This case study follows a small helical protein designed against a DNA topoisomerase (ATP-hydrolyzing) from Bradyrhizobium; the sequence used may be one domain of it. Every structure here is predicted, and every verdict on binding comes from scoring those predicted interfaces, not from an experiment.

Target sequence: MIAVMDHMALDGIDVVQRRPGMYVGDTTDGTGLHRMIEVLVDNAVEEALAGFCDRLDIVLNAGGSVTVRDNGRGIPTEIHPSEGIPAVELVMTRLSYAFGQPSWLFVVNALSEWLQLRVWRNGQEHGMRFRRGRSEAPLSIVGEAEIVDGTPRRGTEITFCPNPEVFSNVVFDLARIEHHLRKLPVFKAGVTVMLSDRRDGGNNEITLRIRAPGL

Starting design, 65 residues: MNKIEKKMLEELQKAFREMIKDPKANASDLFKVYRKSKYEFILHGGDSEDMNKIFLKFFKAFKKQ

Backbone model:
Amino acid sequence: MIAVMDHMALDGIDVVQRRPGMYVGDTTDGTGLHRMIEVLVDNAVEEALAGFCDRLDIVLNAGGSVTVRDNGRGIPTEIHPSEGIPAVELVMTRLSYAFGQPSWLFVVNALSEWLQLRVWRNGQEHGMRFRRGRSEAPLSIVGEAEIVDGTPRRGTEITFCPNPEVFSNVVFDLARIEHHLRKLPVFKAGVTVMLSDRRDGGNNEITLRIRAPGL
Amino acid sequence: MNKIEKKMLEELQKAFREMIKDPKANASDLFKVYRKSKYEFILHGGDSEDMNKIFLKFFKAFKKQ
Repeated sequence: MIAVMDHMALDGIDVVQRRPGMYVGDTTDGTGLHRMIEVLVDNAVEEALAGFCDRLDIVLNAGGSVTVRDNGRGIPTEIHPSEGIPAVELVMTRLSYAFGQPSWLFVVNALSEWLQLRVWRNGQEHGMRFRRGRSEAPLSIVGEAEIVDGTPRRGTEITFCPNPEVFSNVVFDLARIEHHLRKLPVFKAGVTVMLSDRRDGGNNEITLRIRAPGL
Repeated sequence: MNKIEKKMLEELQKAFREMIKDPKANASDLFKVYRKSKYEFILHGGDSEDMNKIFLKFFKAFKKQ
């Protein structure tokens, strides 16, 4: 009961936008920019360490967006009983720890020019799109989740484009991302981590399977 | 809660008290330390809620500066 009351939002989109450095660090030297990816990756890592995820994909897209995708349980889409909206909407718009932990996902959302969310959960694909932290429409069911090896697909996919009014440089450094991924604690758990750079229009893409040093 | 878990919580709180005093620290630094410590704590059988409560307590205190 008290833990349910603790799910109430503490901070929201507006608070993050007023003080971005407070939430991601320096917005001028690449630190804050890369923290945006690290937050998304770290959420997938926790899902993997809990035993629900064995695949993590990071894609640098043409046009400056980044996709982070996992095959975990999917962010909960069920209606939060006290808030009356899907739990994923709380997670994306406020400091919330619905279902047991605080999340920095709302920070990524707040500091993105746009963000596209896709969640495969309970046999359904859900979608939601944001612009500068504001939803364009409520969470919707896009359709049935595809069948993968006899079971419905599950997981979370977030694609975001960083807000150029927040970050003075919005160019991601592939080597910096690769370095971070190689230090993740998931490799002993058999998790596959893939990093793809598709920024050169798709014809010169680079795809790496990330391995811990000395493996 | 076993002895190792209690020591981990005490060490996290000590690190956070020092970070609150650092004028260059920000909330993402607290969150990063929290995430790293939580991974280790769970591996030792700890309840993640204990770490979550400590993070939220210090995050609130940090913001008041």

In the model, the binder lies against target helices that include M22 to V24, R35 to A50 and P185, and against loops around M8 to L10 and L95 to W104. Its second helix carries much of the polar contact: binder R35 and K38 both form salt bridges with target E46, and R35 also bonds to D42 and N43. Aromatic residues fill the greasier parts. Binder F31, F55 and F59 meet target W104, Y39 covers L49 and P185, and F62 touches M22. At the far end of the third helix, K63 pairs with target D11. This design is the first baseline.

## F59L with F62G

Both edits fall on the third helix. In the baseline, F59 packs against target D11, Y23, L95 and W104, while F62 rests on M22. The calculation disfavors the pair. L59 keeps only L95, G62 hardly meets the target, and the whole pose shifts. Losing two aromatic surfaces at once probably loosens this end, though the shares of the two edits can't be separated.

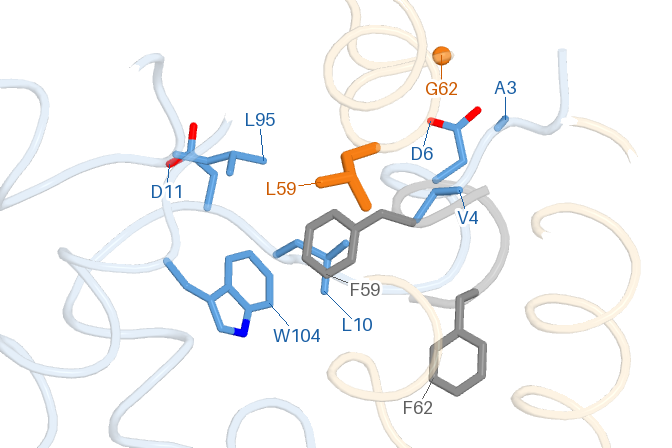
Close-up of F59L and F62G, with the old side chains gray, the new ones orange and target residues including L95, W104 and D11 blue. Only one of the repeated predictions is pictured each time, with dashes for its possible hydrogen bonds; some don't hold up in repeat predictions, and the text doesn't count them.

## F31L with N52L

F31, on the second helix, packs on target W104. N52, on the third, bonds through its side chain to the backbone of G100 and touches P102. Swapping both for leucine is predicted to be neutral, and the baseline stays as it is. L31 still reaches W104 and adds P102; L52 gives up the hydrogen bond but packs on Y97 and P102. New greasy contact may offset the lost polar one.

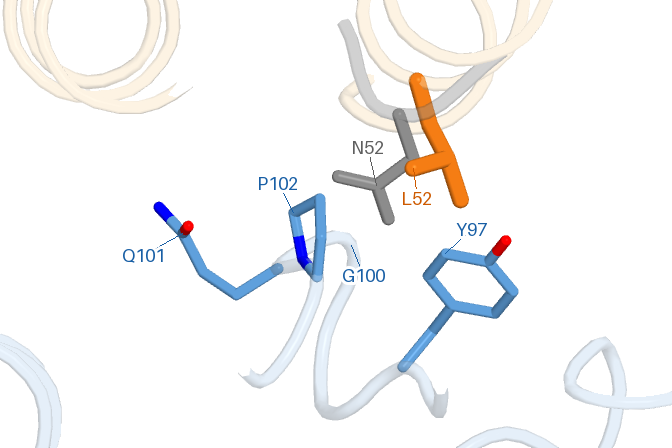
Close-up of N52L beside target residues Y97, G100, Q101 and P102.

## E49D with F59L

E49 sits at the start of the third helix, only grazing target Y97 and G100. F59 has the broad contacts already described. By the model, this candidate is less likely to bind, and it is set aside. D49 has no lasting contact, and L59 holds W104 but loses D11, Y23 and L95. Since E49 contributes little to begin with, the smaller side chain at 59 is the likelier cause, though not an isolated one.

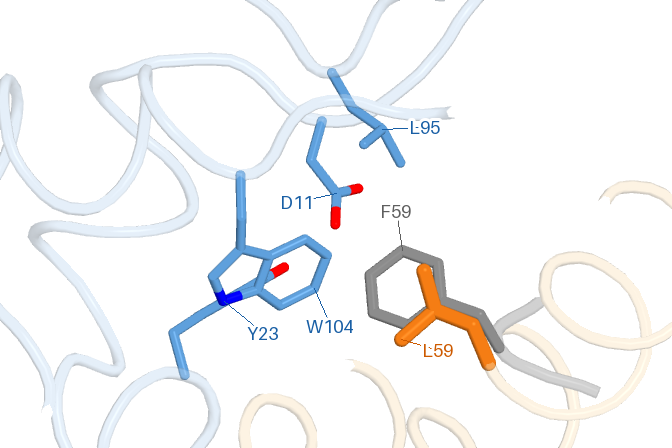
Close-up of F59L beside target residues D11, Y23, L95 and W104.

## L56D with K63E

L56 packs on target Y97 from the third helix. K63 packs on D11 and M22 and forms a salt bridge with D11. Together, these edits are predicted to be deleterious. D56 merely skims L95 and Y97, while E63 turns to R19 and Y23. One edit puts a charge where a greasy residue sat, and the other places a negative charge near negative D11; either could account for the loss.

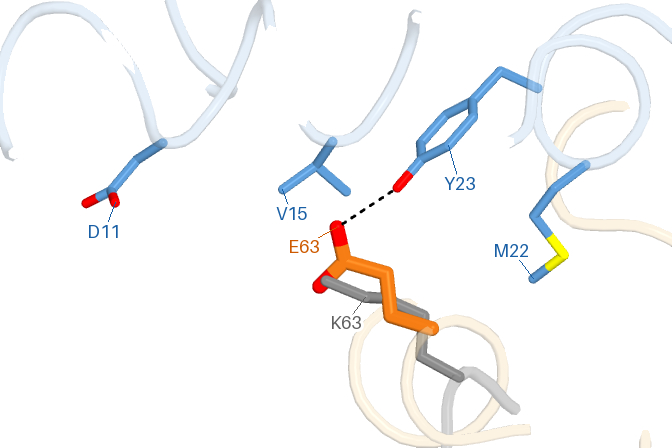
Close-up of K63E beside target residues D11, V15, M22 and Y23.

## F55A with F59L

Here two aromatics of the third helix shrink together: F55, which packs on target P102 and W104, and F59, one turn further on. The modelled interaction gets much weaker, to the point that the binder can't be placed reliably on the target. No contacts remain to be read, but so much lost aromatic surface is a plausible cause.

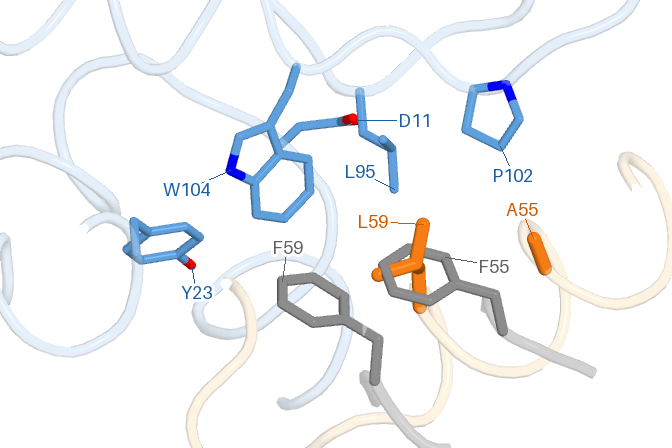
Close-up of F55A and F59L beside target residues D11, Y23, L95, P102 and W104.

## N26T

N26 lies in the loop before the second helix and packs on target M22. The single edit to threonine is favored by the calculation, so T26 joins the baseline. T26 still packs on M22. Nearby, A27 gains Y23, K38 gains Q101 and Y39 gains E46, while S28 loses its hydrogen bond to target R35. Threonine is less polar than asparagine and may suit M22 better, but the contacts don't settle the matter.

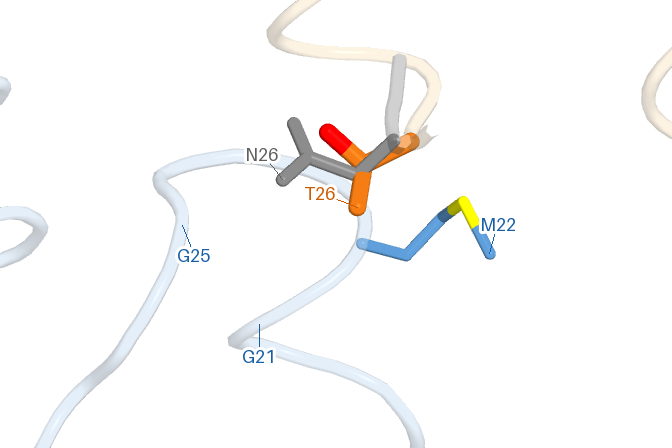
Close-up of N26T beside target residues G21, M22 and G25.

## K38A

K38 projects from the second helix to form a salt bridge with target E46 and a hydrogen bond with Q101. Cut back to alanine, it leaves a candidate far less likely to bind, by the model. A38 scarcely meets Q101, and F55 and N52 both lose P102. As this edit stands alone, the result points to the lysine itself, probably through its charge opposite E46.

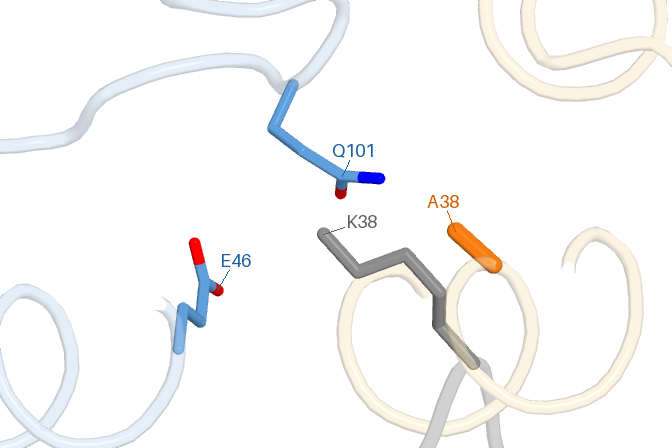
Close-up of K38A beside target residues E46 and Q101.

## K38N with E49H

The same lysine now becomes asparagine, and E49, still only grazing Y97 and G100, becomes histidine. The pair is strongly disfavored by the calculation, with no dependable placement of the binder. Asparagine is polar but uncharged, so it can't replace the salt bridge to E46. That agrees with K38A, although any part played by H49 stays hidden.

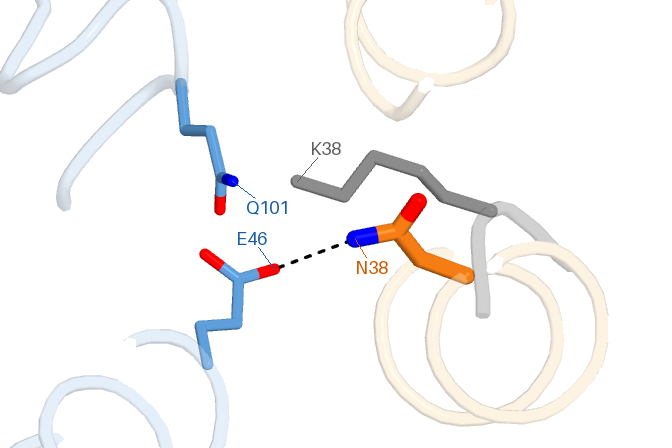
Close-up of K38N beside target residues E46 and Q101.

## F55L

This edit tests F55 alone, exchanging its ring for a leucine where it packs on target P102 and W104. The prediction is strongly deleterious, and again the model finds no trustworthy pose. Leucine is greasy too, so greasiness alone seems insufficient; the flat aromatic ring may be what suits a proline and a tryptophan.

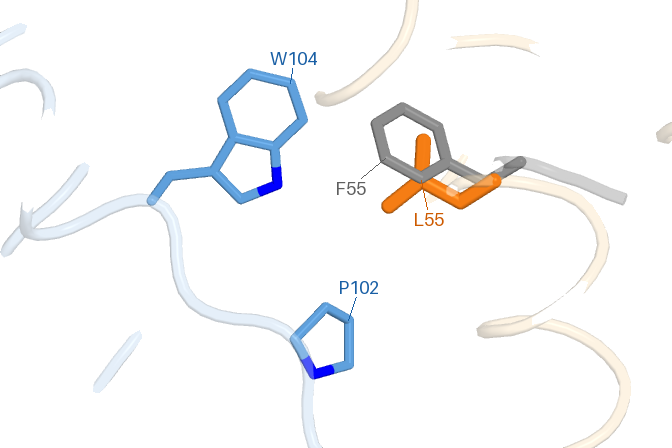
Close-up of F55L beside target residues P102 and W104.

## F31S

F31 packs on target W104, and here serine takes its place. The modelled interaction becomes far weaker, and the binder loses its reliable position. Serine is small and polar, a poor match for tryptophan. Leucine at this position, tried together with N52L, came out neutral, so greasy bulk may matter more here than a ring.

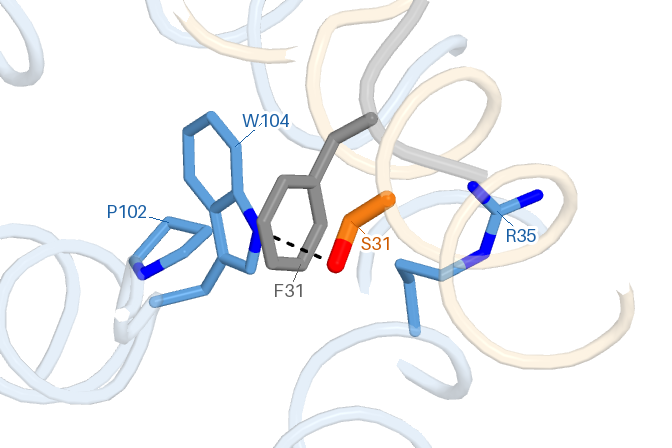
Close-up of F31S beside target residues R35, P102 and W104.

## S48Y with N52G

S48, in the loop between the second and third helices, has no lasting contact with the target. N52 still bonds to the backbone of G100 and packs on P102. Making the first tyrosine and the second glycine is predicted to be beneficial, and both edits enter the baseline. Y48 packs on Q101 and bonds to it through its own backbone, while G52 only grazes its neighbors. The new contact at 48 may outweigh what is lost at 52, but the edits were not tested apart.

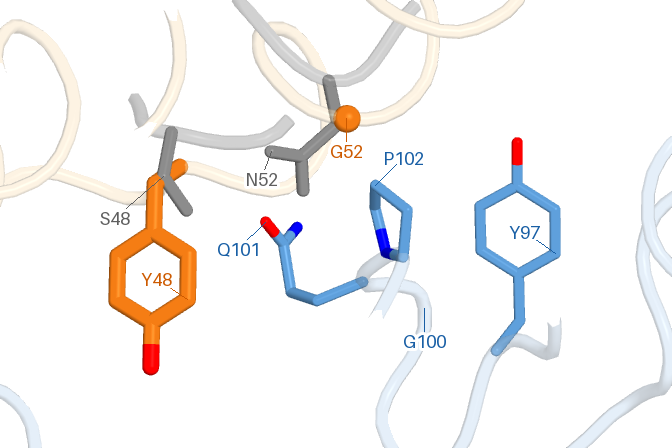
Close-up of S48Y and N52G beside target residues Y97, G100, Q101 and P102.

## K32F with R35K and Y48F

K32 packs on target R35. The binder's own R35 forms a salt bridge with E46, bonds to N43 and packs on D42. Y48 covers Q101. Changed together, they make a candidate less likely to bind, by the model, and the baseline holds. F32 adds V39, K35 keeps the salt bridge but loses N43, and F48 loses its backbone bond to Q101. Fewer polar contacts may explain the drop, without showing which edit matters most.

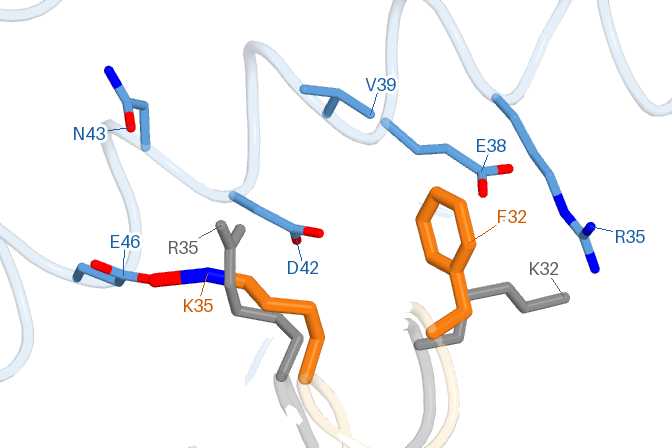
Close-up of K32F and R35K beside target residues R35, E38, V39, D42, N43 and E46.

## Y39T with F55Y

Y39 is in the middle of the second helix, bonded to target D42 and packed on V45, E46, L49 and P185. F55 packs on P102 and W104. The calculation disfavors this double edit. T39 retains only L49 and P185, whereas Y55 keeps P102 and gains a hydrogen bond to W104. The smaller side chain at 39 covers much less of the target, a likely but unproven cause.

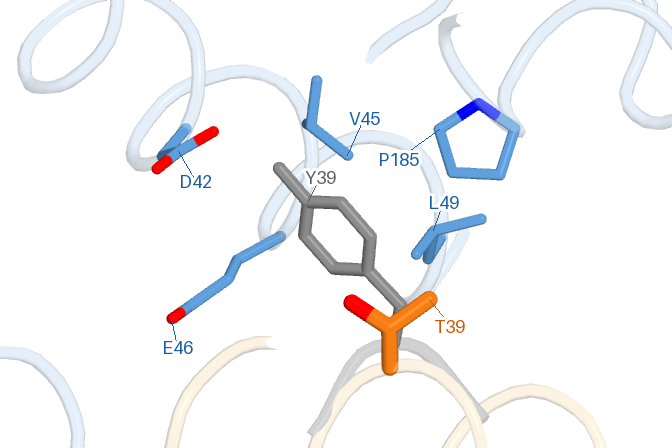
Close-up of Y39T beside target residues D42, V45, E46, L49 and P185.

## Y39F with L56M

Y39 changes again, this time to phenylalanine, and L56, which packs on target M8, L95 and Y97, becomes methionine. The modelled interaction gets stronger, and the baseline takes on both edits. F39 loses the hydrogen bond to D42 yet still packs on D42, V45, E46 and L49; M56 keeps L95 and Y97. The ring at 39 seems to matter more than its hydroxyl, though M56 may contribute.

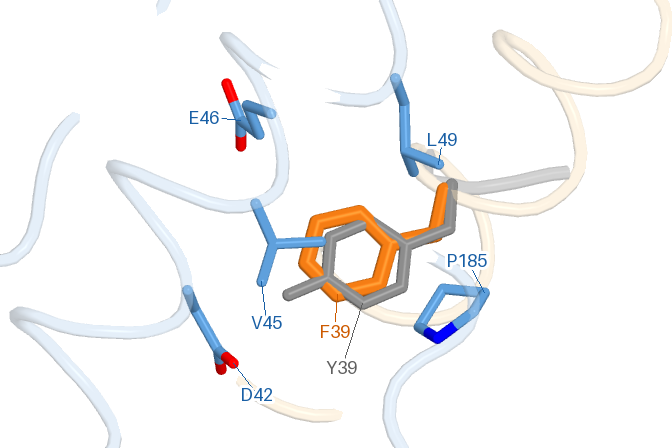
Close-up of Y39F beside target residues D42, V45, E46, L49 and P185.

## G52L with K63Y

G52 grazes target Y97, G100 and P102. K63 pairs with D11 and bonds to Y23. Replacing them with leucine and tyrosine is predicted to be severely deleterious, and no stable arrangement emerges. Two bulky side chains may crowd the interface, but without a usable pose the contacts can't confirm it. L52 was tolerated earlier, alongside F31L and before Y48 arrived.

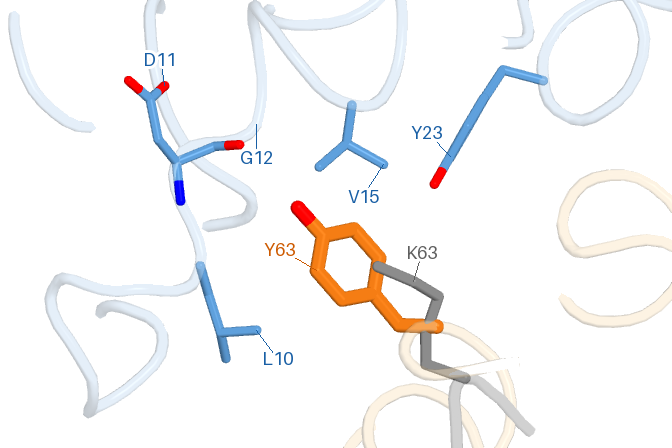
Close-up of K63Y beside target residues L10, D11, G12, V15 and Y23.

## S28W with I42M and K63A

S28, early in the second helix, pairs backbone to backbone with target M22 and packs on Y23 and V24. I42, near that helix's end, touches L49. K63 still holds D11 and Y23. The three edits together are favored by the calculation and are carried forward. W28 keeps the backbone pairing and spreads over Y23, R35, V39 and W104. M42 adds A50, and A63 swaps its polar bonds for packing on A9 and L10. Wider greasy contact is the probable gain, with the credit undivided.

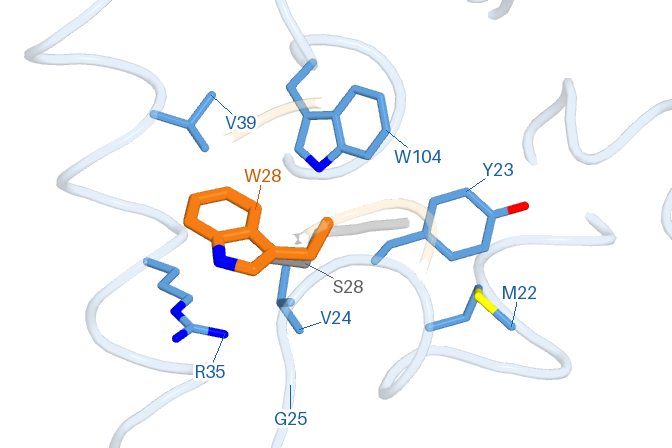
Close-up of S28W beside target residues M22, Y23, V24, G25, R35, V39 and W104.

## What this target wants from a binder

The last baseline is the best design overall, predicted to be far more likely to bind than the starting one. It carries N26T, S28W, Y39F, I42M, S48Y, N52G, L56M and K63A.

Final design: MNKIEKKMLEELQKAFREMIKDPKATAWDLFKVYRKSKFEFMLHGGDYEDMGKIFMKFFKAFAKQ

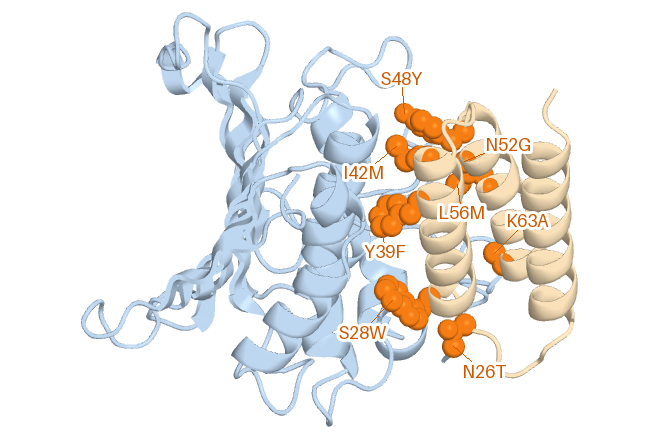
The whole final complex, with the target pale blue, the binder pale orange and the side chains that differ from the start shown as orange spheres.

The predictions favor a positive charge facing target E46. K38 is the clearest case, since alanine alone there is heavily penalized; binder R35 also serves the acidic patch of D42 and E46, though its lysine version was tried only in company.

Around W104 and P102, they favor an aromatic at 55, where leucine alone fails badly in the model, and a large greasy residue at 31, where serine does. F59 looks valuable as well: each candidate with leucine there scores worse, but always alongside another edit.

Position 39 appears to want a ring against V45 and L49, with or without a hydroxyl. Tryptophan at 28, tyrosine at 48 and methionine at 42 and 56 all appear in favored combinations, so their separate worth is unknown. Threonine at 26 is favored on its own. At 63, the salt bridge to D11 seems dispensable, since alanine sits within a favored set, while glutamate and tyrosine appear only in disfavored ones.

What the predictions advise against is trimming the aromatics near W104, removing the charge opposite E46, or placing an acidic residue near L95 and Y97 or beside D11, with the last two resting on a single paired test.